# Editing a minibinder against a HEAT repeat domain-containing protein

The surface covered by the binder had two parts: a helical face of aliphatic side chains and exposed glycines, and an adjoining set of strands and loops mixing nonpolar with charged groups. It belonged to a HEAT repeat domain-containing protein, possibly represented here by a single domain. The 69-residue minibinder laid its third helix across this surface, with its first two helices on the flanks.

Target sequence: MTDFVKRIVIKARFTSDDVDFVSMQRGWILQHHQKAEAGASIDIWVTSDRRTEIHQVDDRHIGTRYFTLRGPGSREVAEHIRQDCELWSISEALGELERVRARGEKLICIYAAALAAGEGDGERITQSFRDLVRDPDAGIRQSVIIATGYFPYPGLVDLVRDLRDSDPAAHVRKNAQILLDGLSVGK

Starting binder: EMTDPEKFREFLEANKDALEEIFEENGNGESAEEIIDFFLELGKYLDFEEGIAFFLRFLAFIEDDDDDD

Predicted complex (target, then binder):
Amino acid sequence: MTDFVKRIVIKARFTSDDVDFVSMQRGWILQHHQKAEAGASIDIWVTSDRRTEIHQVDDRHIGTRYFTLRGPGSREVAEHIRQDCELWSISEALGELERVRARGEKLICIYAAALAAGEGDGERITQSFRDLVRDPDAGIRQSVIIATGYFPYPGLVDLVRDLRDSDPAAHVRKNAQILLDGLSVGK
Amino acid sequence: EMTDPEKFREFLEANKDALEEIFEENGNGESAEEIIDFFLELGKYLDFEEGIAFFLRFLAFIEDDDDDD
């Protein structure tokens, strides 16, 4: 990909209708809507000058929506999105992760942090996620595997190797191996 | 060099048993072929590692031990 803006994570309270309104205000032209299957859908717009694609991925099962941007002008579009939308920062997601207790709220924070993570964030997110691989809830431990797909930082990959080697749940060990094998194909 | 969609197809093929298990758990009118087609179409809009993450999220959703609620 030639020009690419890292994922921009949308807060749940900034709804799909709110995004549609932004798209109309900014003149984004809808190019594609992939119908929701298995709880996920994708919308693709292009800017009115047709230089920048705006992809919105919507994962309804965990309440996570995010943009990716492709093409010339991506930085300008990212600035417009920051002006118009309510967004997660990684600091906010990691801070909220320390406070929430319900599984669903934890998962939202875990995935928001991993999706928002960028250059320089690897050690911070790894430190925060180290406790999650010891969580009594297998769903929380498995979320580290999924999050590492979004942000395959070496420290997080090491945590996934630990899960593969020693997690008490067979499906967690299997899913950890699936991720690790998949990341090897990509290299 | 392999493109991200080509890498993702190879990944899905390597994990066919997990896909067949998804089909059995998600037998609510969908076939294994329809699920494969869905992931291949999704993969056109994601980078390879994102595709892996979505596949694993789908597996996690259908696994009984992870979903007590």

All structures and outcomes here came from computation, and none from an assay. Each round edited the template, the best design up to that point.

## Round 1: A to I at position 53, D to S at 65, D to E at 66

With these edits, the complex was predicted to be far less stable. Binder I53 lay against target G149 and Y150, as the alanine had, while positions 65 and 66 made no lasting contact. Binder I52 lost target L179, suggesting that the branched side chain crowded a close fit, though that edit was not tested alone.

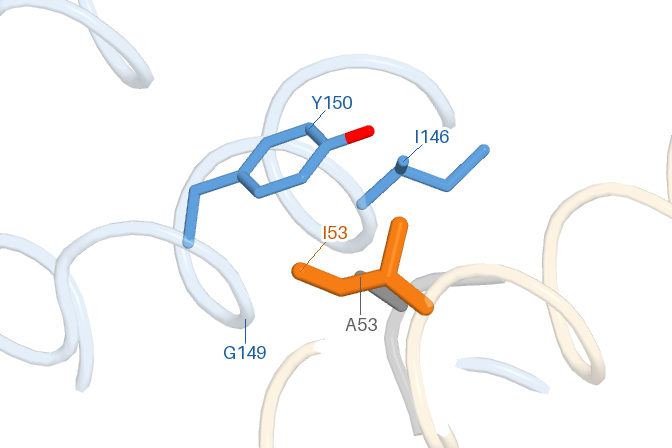
A to I at position 53 near target I146, G149 and Y150, with the old side chain gray, the new orange and the target blue. Each close-up shows one of several predicted models, with close polar atoms joined by dashes; only those that persist from model to model count as bonds in the text.

## Round 2: A to N at position 60

The predicted change in binding was a decrease. The asparagine kept the alanine's contact with target Q142, added a hydrogen bond to it and reached I146. Stripping water from an amide beside a nonpolar residue may have cost more than the bond repaid.

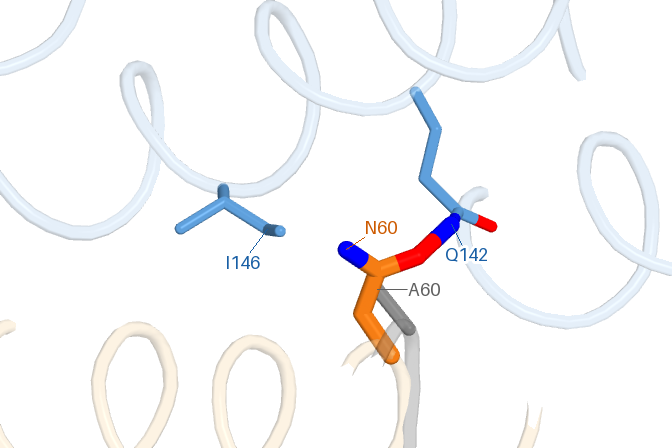
A to N at position 60, with target Q142 and I146.

## Round 3: I to Q at position 52, F to H at 61, D to T at 66

The main point was that these edits left predicted binding about the same. Binder Q52 kept target L179 and exchanged G182 for G149, apparently fitting through its flexibility. Histidine, like phenylalanine, rested a ring on target H61, and position 66 stayed free. The template was retained.

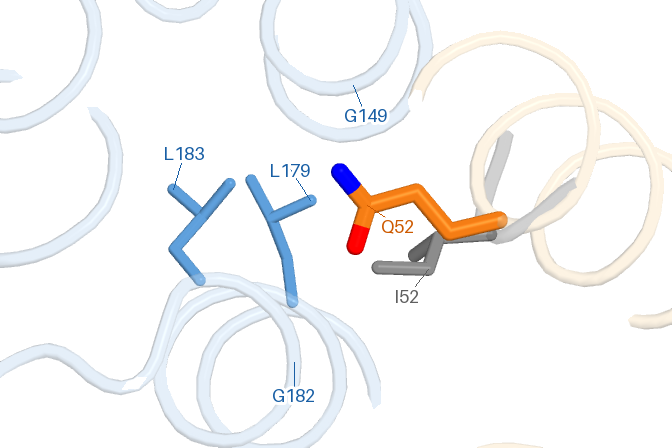
I to Q at position 52, with target G149, L179, G182 and L183.

## Round 4: E to T at position 50, A to I at 53, E to V at 63

Relative to the template, the modelled interaction was far weaker. No reliable placement of the binder emerged, so the new contacts were unknown. The edits removed the carboxylates that had engaged target R7 and Y66 (from position 50) and Q142 and N175 (from 63), and repeated the isoleucine of round 1. Any could have contributed.

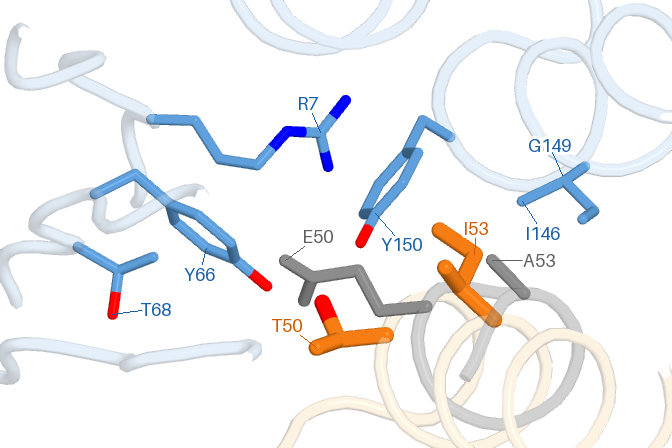
E to T at position 50 and A to I at 53, with target R7, Y66, G149 and Y150.

## Round 5: N to K at position 15, F to G at 48, E to K at 50

Once the binder acquired these edits, the computed complex was much less stable. Its K15 gained a salt bridge to target D181, but glycine gave up the phenylalanine's contacts with target G182 and V185. Binder K50 put a positive charge beside target R7, where there had been a salt bridge. Lost packing and repulsion were both plausible causes.

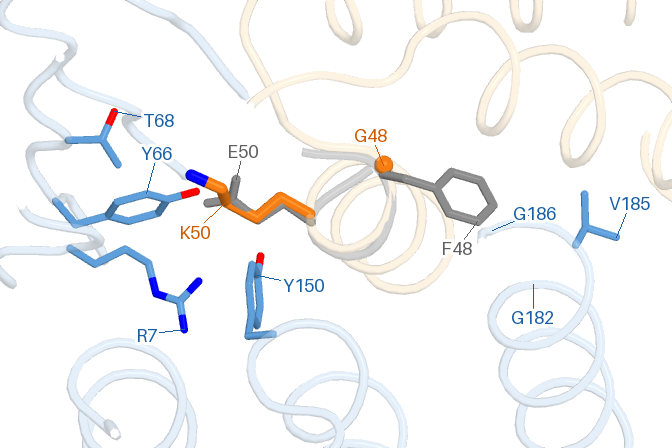
E to K at position 50 and F to G at 48, with target R7, Y150, G182 and V185.

## Round 6: F to A at position 61, I to L at 62, E to Q at 63

The predicted change in binding was negligible, and the template stood. Alanine lost the ring's contact with target H61, and position 62 still touched nothing steadily. Binder Q63 dropped the hydrogen bond to target Q142 but kept the one to N175 and still lay on H171, suggesting that charge was dispensable there.

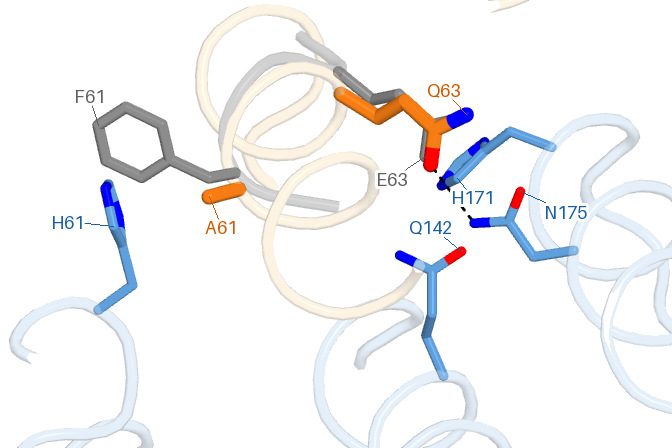
E to Q at position 63 and F to A at 61, with target H61, Q142, H171 and N175.

## Round 7: F to Y at position 48

Chiefly, this edit strengthened the predicted interaction, and it entered the template. The ring left target V185 but stayed on G182, and the tyrosine hydrogen-bonded to that glycine's backbone. A glycine leaves its main chain accessible, which probably suited a flat ring carrying a hydroxyl.

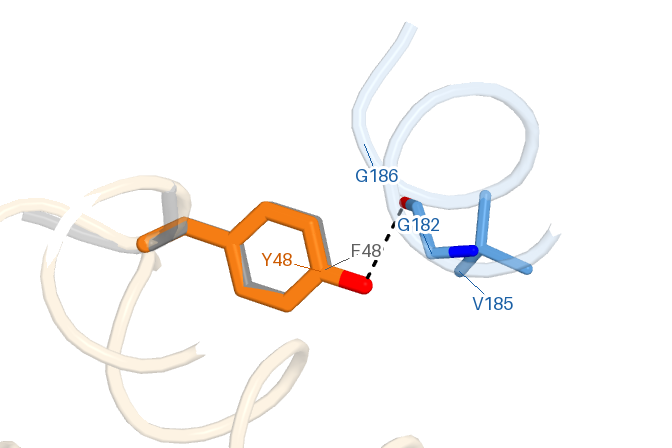
F to Y at position 48, with target G182, V185 and G186.

## Round 8: L to I at position 42, R to A at 57, A to V at 60

Against the template, predicted binding was stronger, and all three edits were carried forward. Position 42 went from resting on target I42 to grazing it, Q34 and A40. Binder A57 kept only target I146, surrendering the arginine's wider contacts and its salt bridge to D59. Binder V60 touched target I146 as well as Q142. Nonpolar cover for I146 may have helped, but no single edit could be credited.

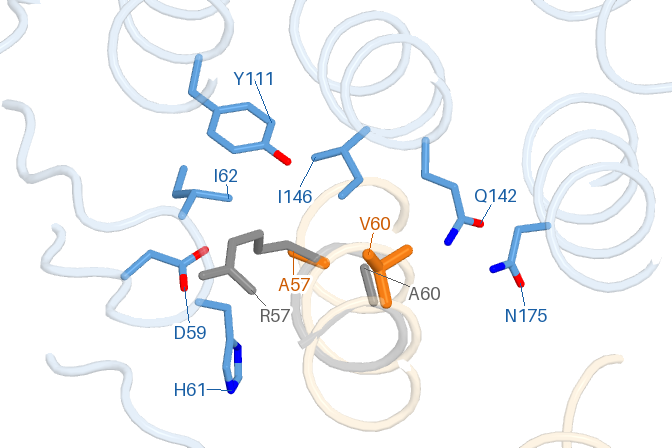
R to A at position 57 and A to V at 60, with target D59, H61, Q142 and I146.

## Round 9: F to E at position 38, E to Q at 63, D to E at 68

Given these edits, the complex was expected to be about as stable as before, and none was kept. Binder E38 stayed against target E37 and added hydrogen bonds to the backbone of E37 and A38, perhaps gaining little over bonds to water. Position 63 kept its partners, and 68 had none.

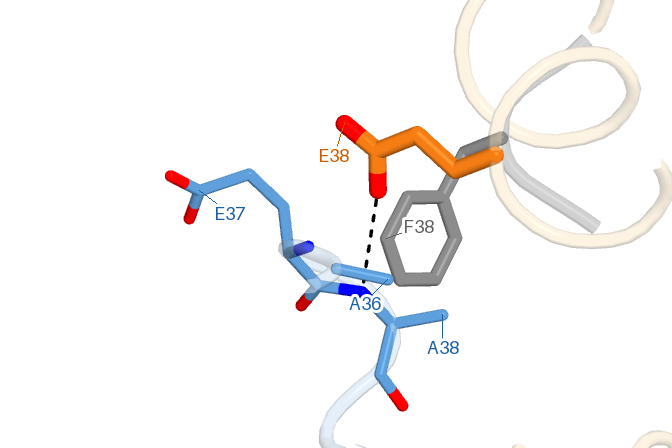
F to E at position 38, with target A36, E37 and A38.

## Round 10: E to G at position 21, L to M at 46, F to N at 54

Computed binding showed no real change, leaving the template in place. Glycine removed a salt bridge to target K174, and methionine, like leucine, only brushed the target. Binder N54 traded packing on target A40 and D59 for a hydrogen bond to D59, possibly an even exchange.

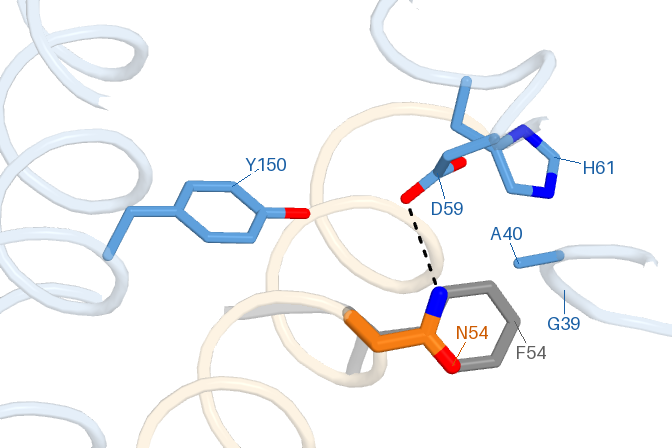
F to N at position 54, with target A40 and D59.

## Round 11: I to Y at position 52

What mattered was that this edit greatly weakened the predicted interaction. The tyrosine kept target L179 and G182, lost L183, and hydrogen-bonded to the backbone of I178, L179 and G182. Meanwhile binder F11 and N15 both lost target I178, and binder E21 lost K174. The rigid ring, bulkier than isoleucine or glutamine, probably pushed the first helix away.

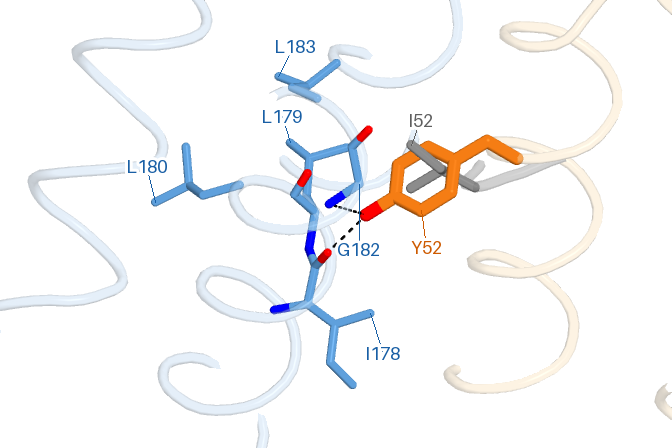
I to Y at position 52, with target I178, L179, G182 and L183.

## Round 12: N to M at position 15, E to N at 30, D to Q at 47

Compared with the template, the modelled interaction was weaker. Methionine lay on target I178 as asparagine had, and position 30 remained out of contact. Binder Q47 only grazed target K6, losing the aspartate's salt bridge, and the bridge from binder E21 to K174 also disappeared. Since round 10 had tolerated the latter loss, position 47 was the likelier cause.

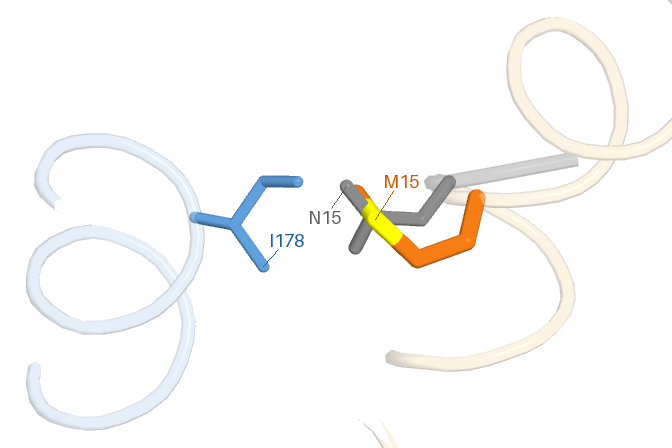
N to M at position 15, with target I178.

## Round 13: D to E at position 64

With this edit, predicted stability was essentially unchanged, as was the template. Both acids formed a salt bridge with target R103, whose long side chain could presumably accommodate either reach.

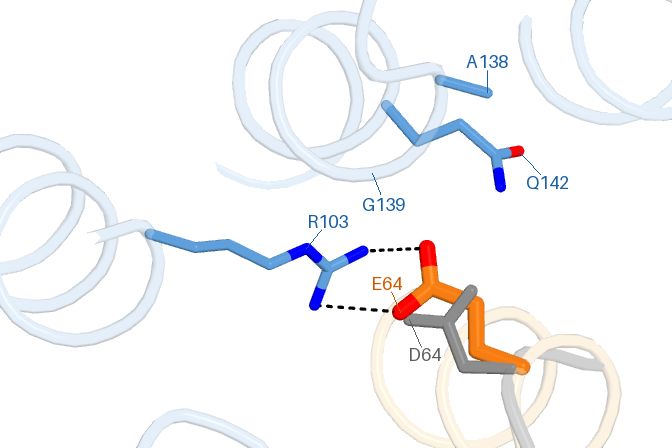
D to E at position 64, with target R103 and Q142.

## Round 14: N to Q at position 15

The predicted effect on binding was close to none, and the edit was set aside. The longer amide touched target I178 only lightly, and binder E21 again lost target K174. Neither contact appeared critical.

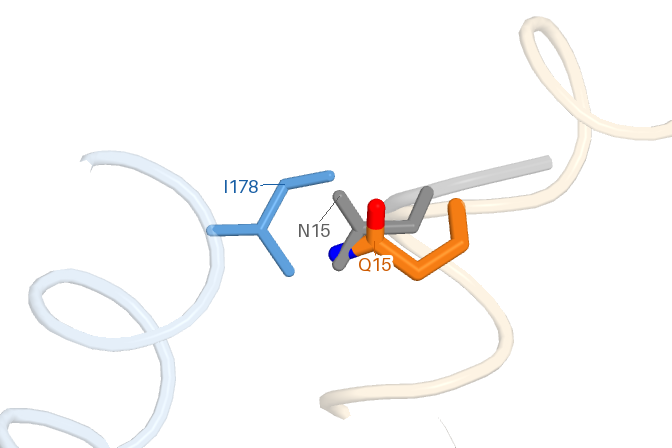
N to Q at position 15, with target I178.

## Round 15: F to L at position 38

In essence, this edit left the computed interaction alone, and it was not adopted. Leucine replaced phenylalanine against target E37. Together with round 9, this suggested that the loop had no need of an aromatic partner.

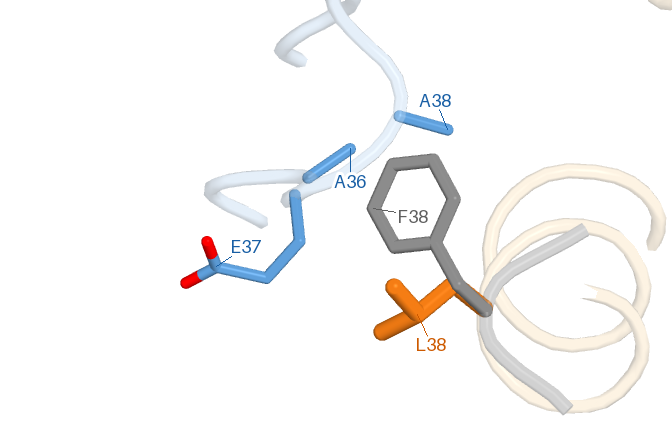
F to L at position 38, with target A36, E37 and A38.

## Round 16: E to D at position 41

Relative to the template, which was retained, predicted binding was neither stronger nor weaker. The shorter acid made only glancing contact with target Q34, where glutamate had packed. Binder Y45 and Y48 picked up contacts without evident benefit.

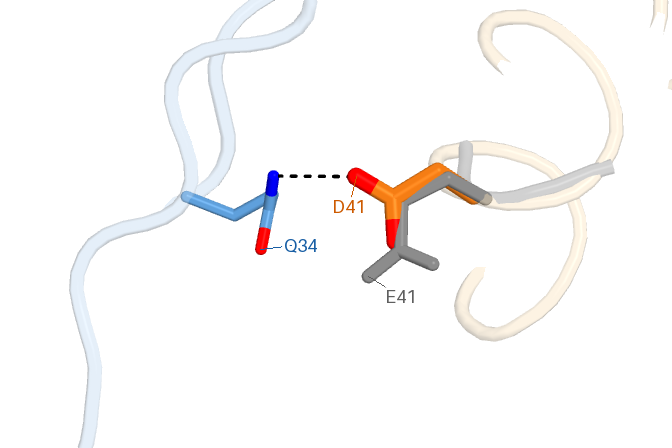
E to D at position 41, with target Q34.

## Round 17: M to L at position 2, F to E at 38, E to K at 41

Carrying these edits, the complex was modelled as about equally stable, so the template stayed. Position 2 remained off the interface. Binder E38 hydrogen-bonded to the backbone of target E37 but approached its like charge, possibly offsetting the gain. Lysine lay on the neutral target Q34 just as glutamate had.

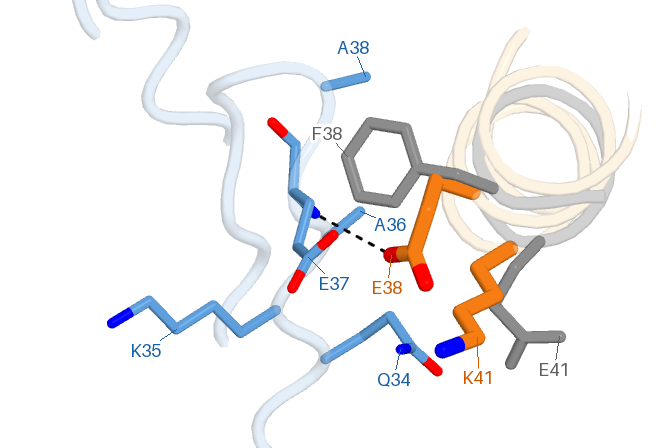
F to E at position 38 and E to K at 41, with target Q34, A36 and E37.

## Round 18: F to I at position 54, V to A at 60, I to L at 62

The predicted change in binding was minimal, and the edits were not kept. Binder I54 held target A40 but lost D59, binder A60 lost target I146, and position 62 stayed free. Binder E50 swapped its salt bridge to target R7 for a hydrogen bond to Y66. The result cautioned against crediting valine alone for round 8.

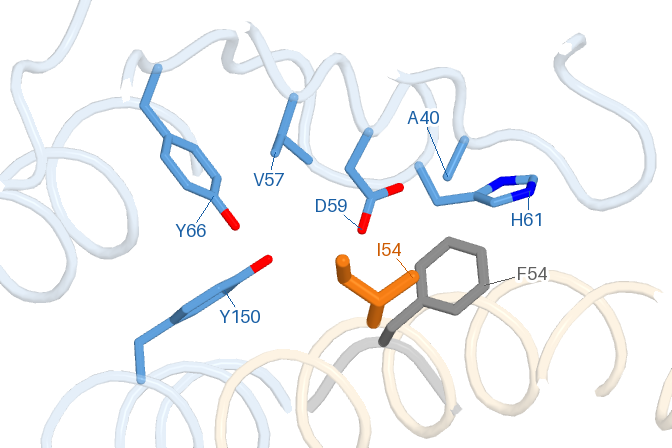
F to I at position 54, with target A40, V57 and D59.

## The best design

The design from round 8 ranked best, with a confidently modelled interface and stronger predicted binding than the start. It carried F to Y at position 48, L to I at 42, R to A at 57 and A to V at 60.

Final binder: EMTDPEKFREFLEANKDALEEIFEENGNGESAEEIIDFFLEIGKYLDYEEGIAFFLAFLVFIEDDDDDD

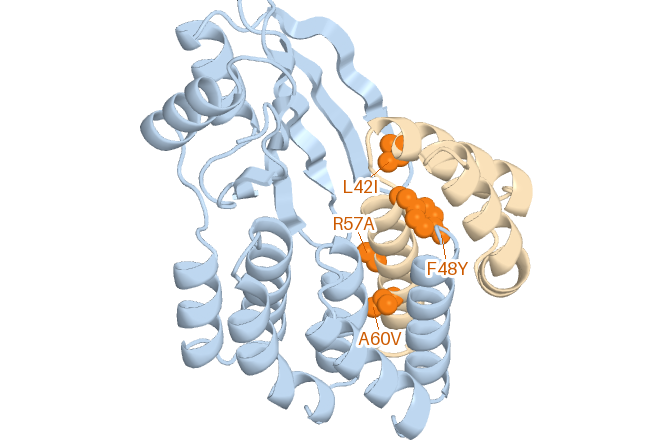
The final complex, with the target pale blue, the binder pale orange and the changed side chains as orange spheres.

## What the target wanted

The predictions favored a closely fitting third helix. Binder position 48 did best as tyrosine over target G182, the only gain traced to one edit. Position 52 suited isoleucine or flexible glutamine against target L179, and 53 appeared to need a small residue against G149 and Y150. Compact nonpolar residues served at 57 and 60, near target I146. Binder F11, Y45 and L56 also carried the interface but were never varied.

Acids at binder positions 47 and 50, facing target K6 and R7, seemed worth keeping, although both were changed only alongside other edits. Either acid served at 64, and glutamate or glutamine at 63. Positions 38, 41, 54 and 61 were permissive.

The predictions argued against tyrosine at 52 and asparagine at 60 and, less directly, against isoleucine at 53, glycine at 48 and lysine at 50. Extra hydrogen bonds were a poor guide unless the side chain also fitted its surroundings.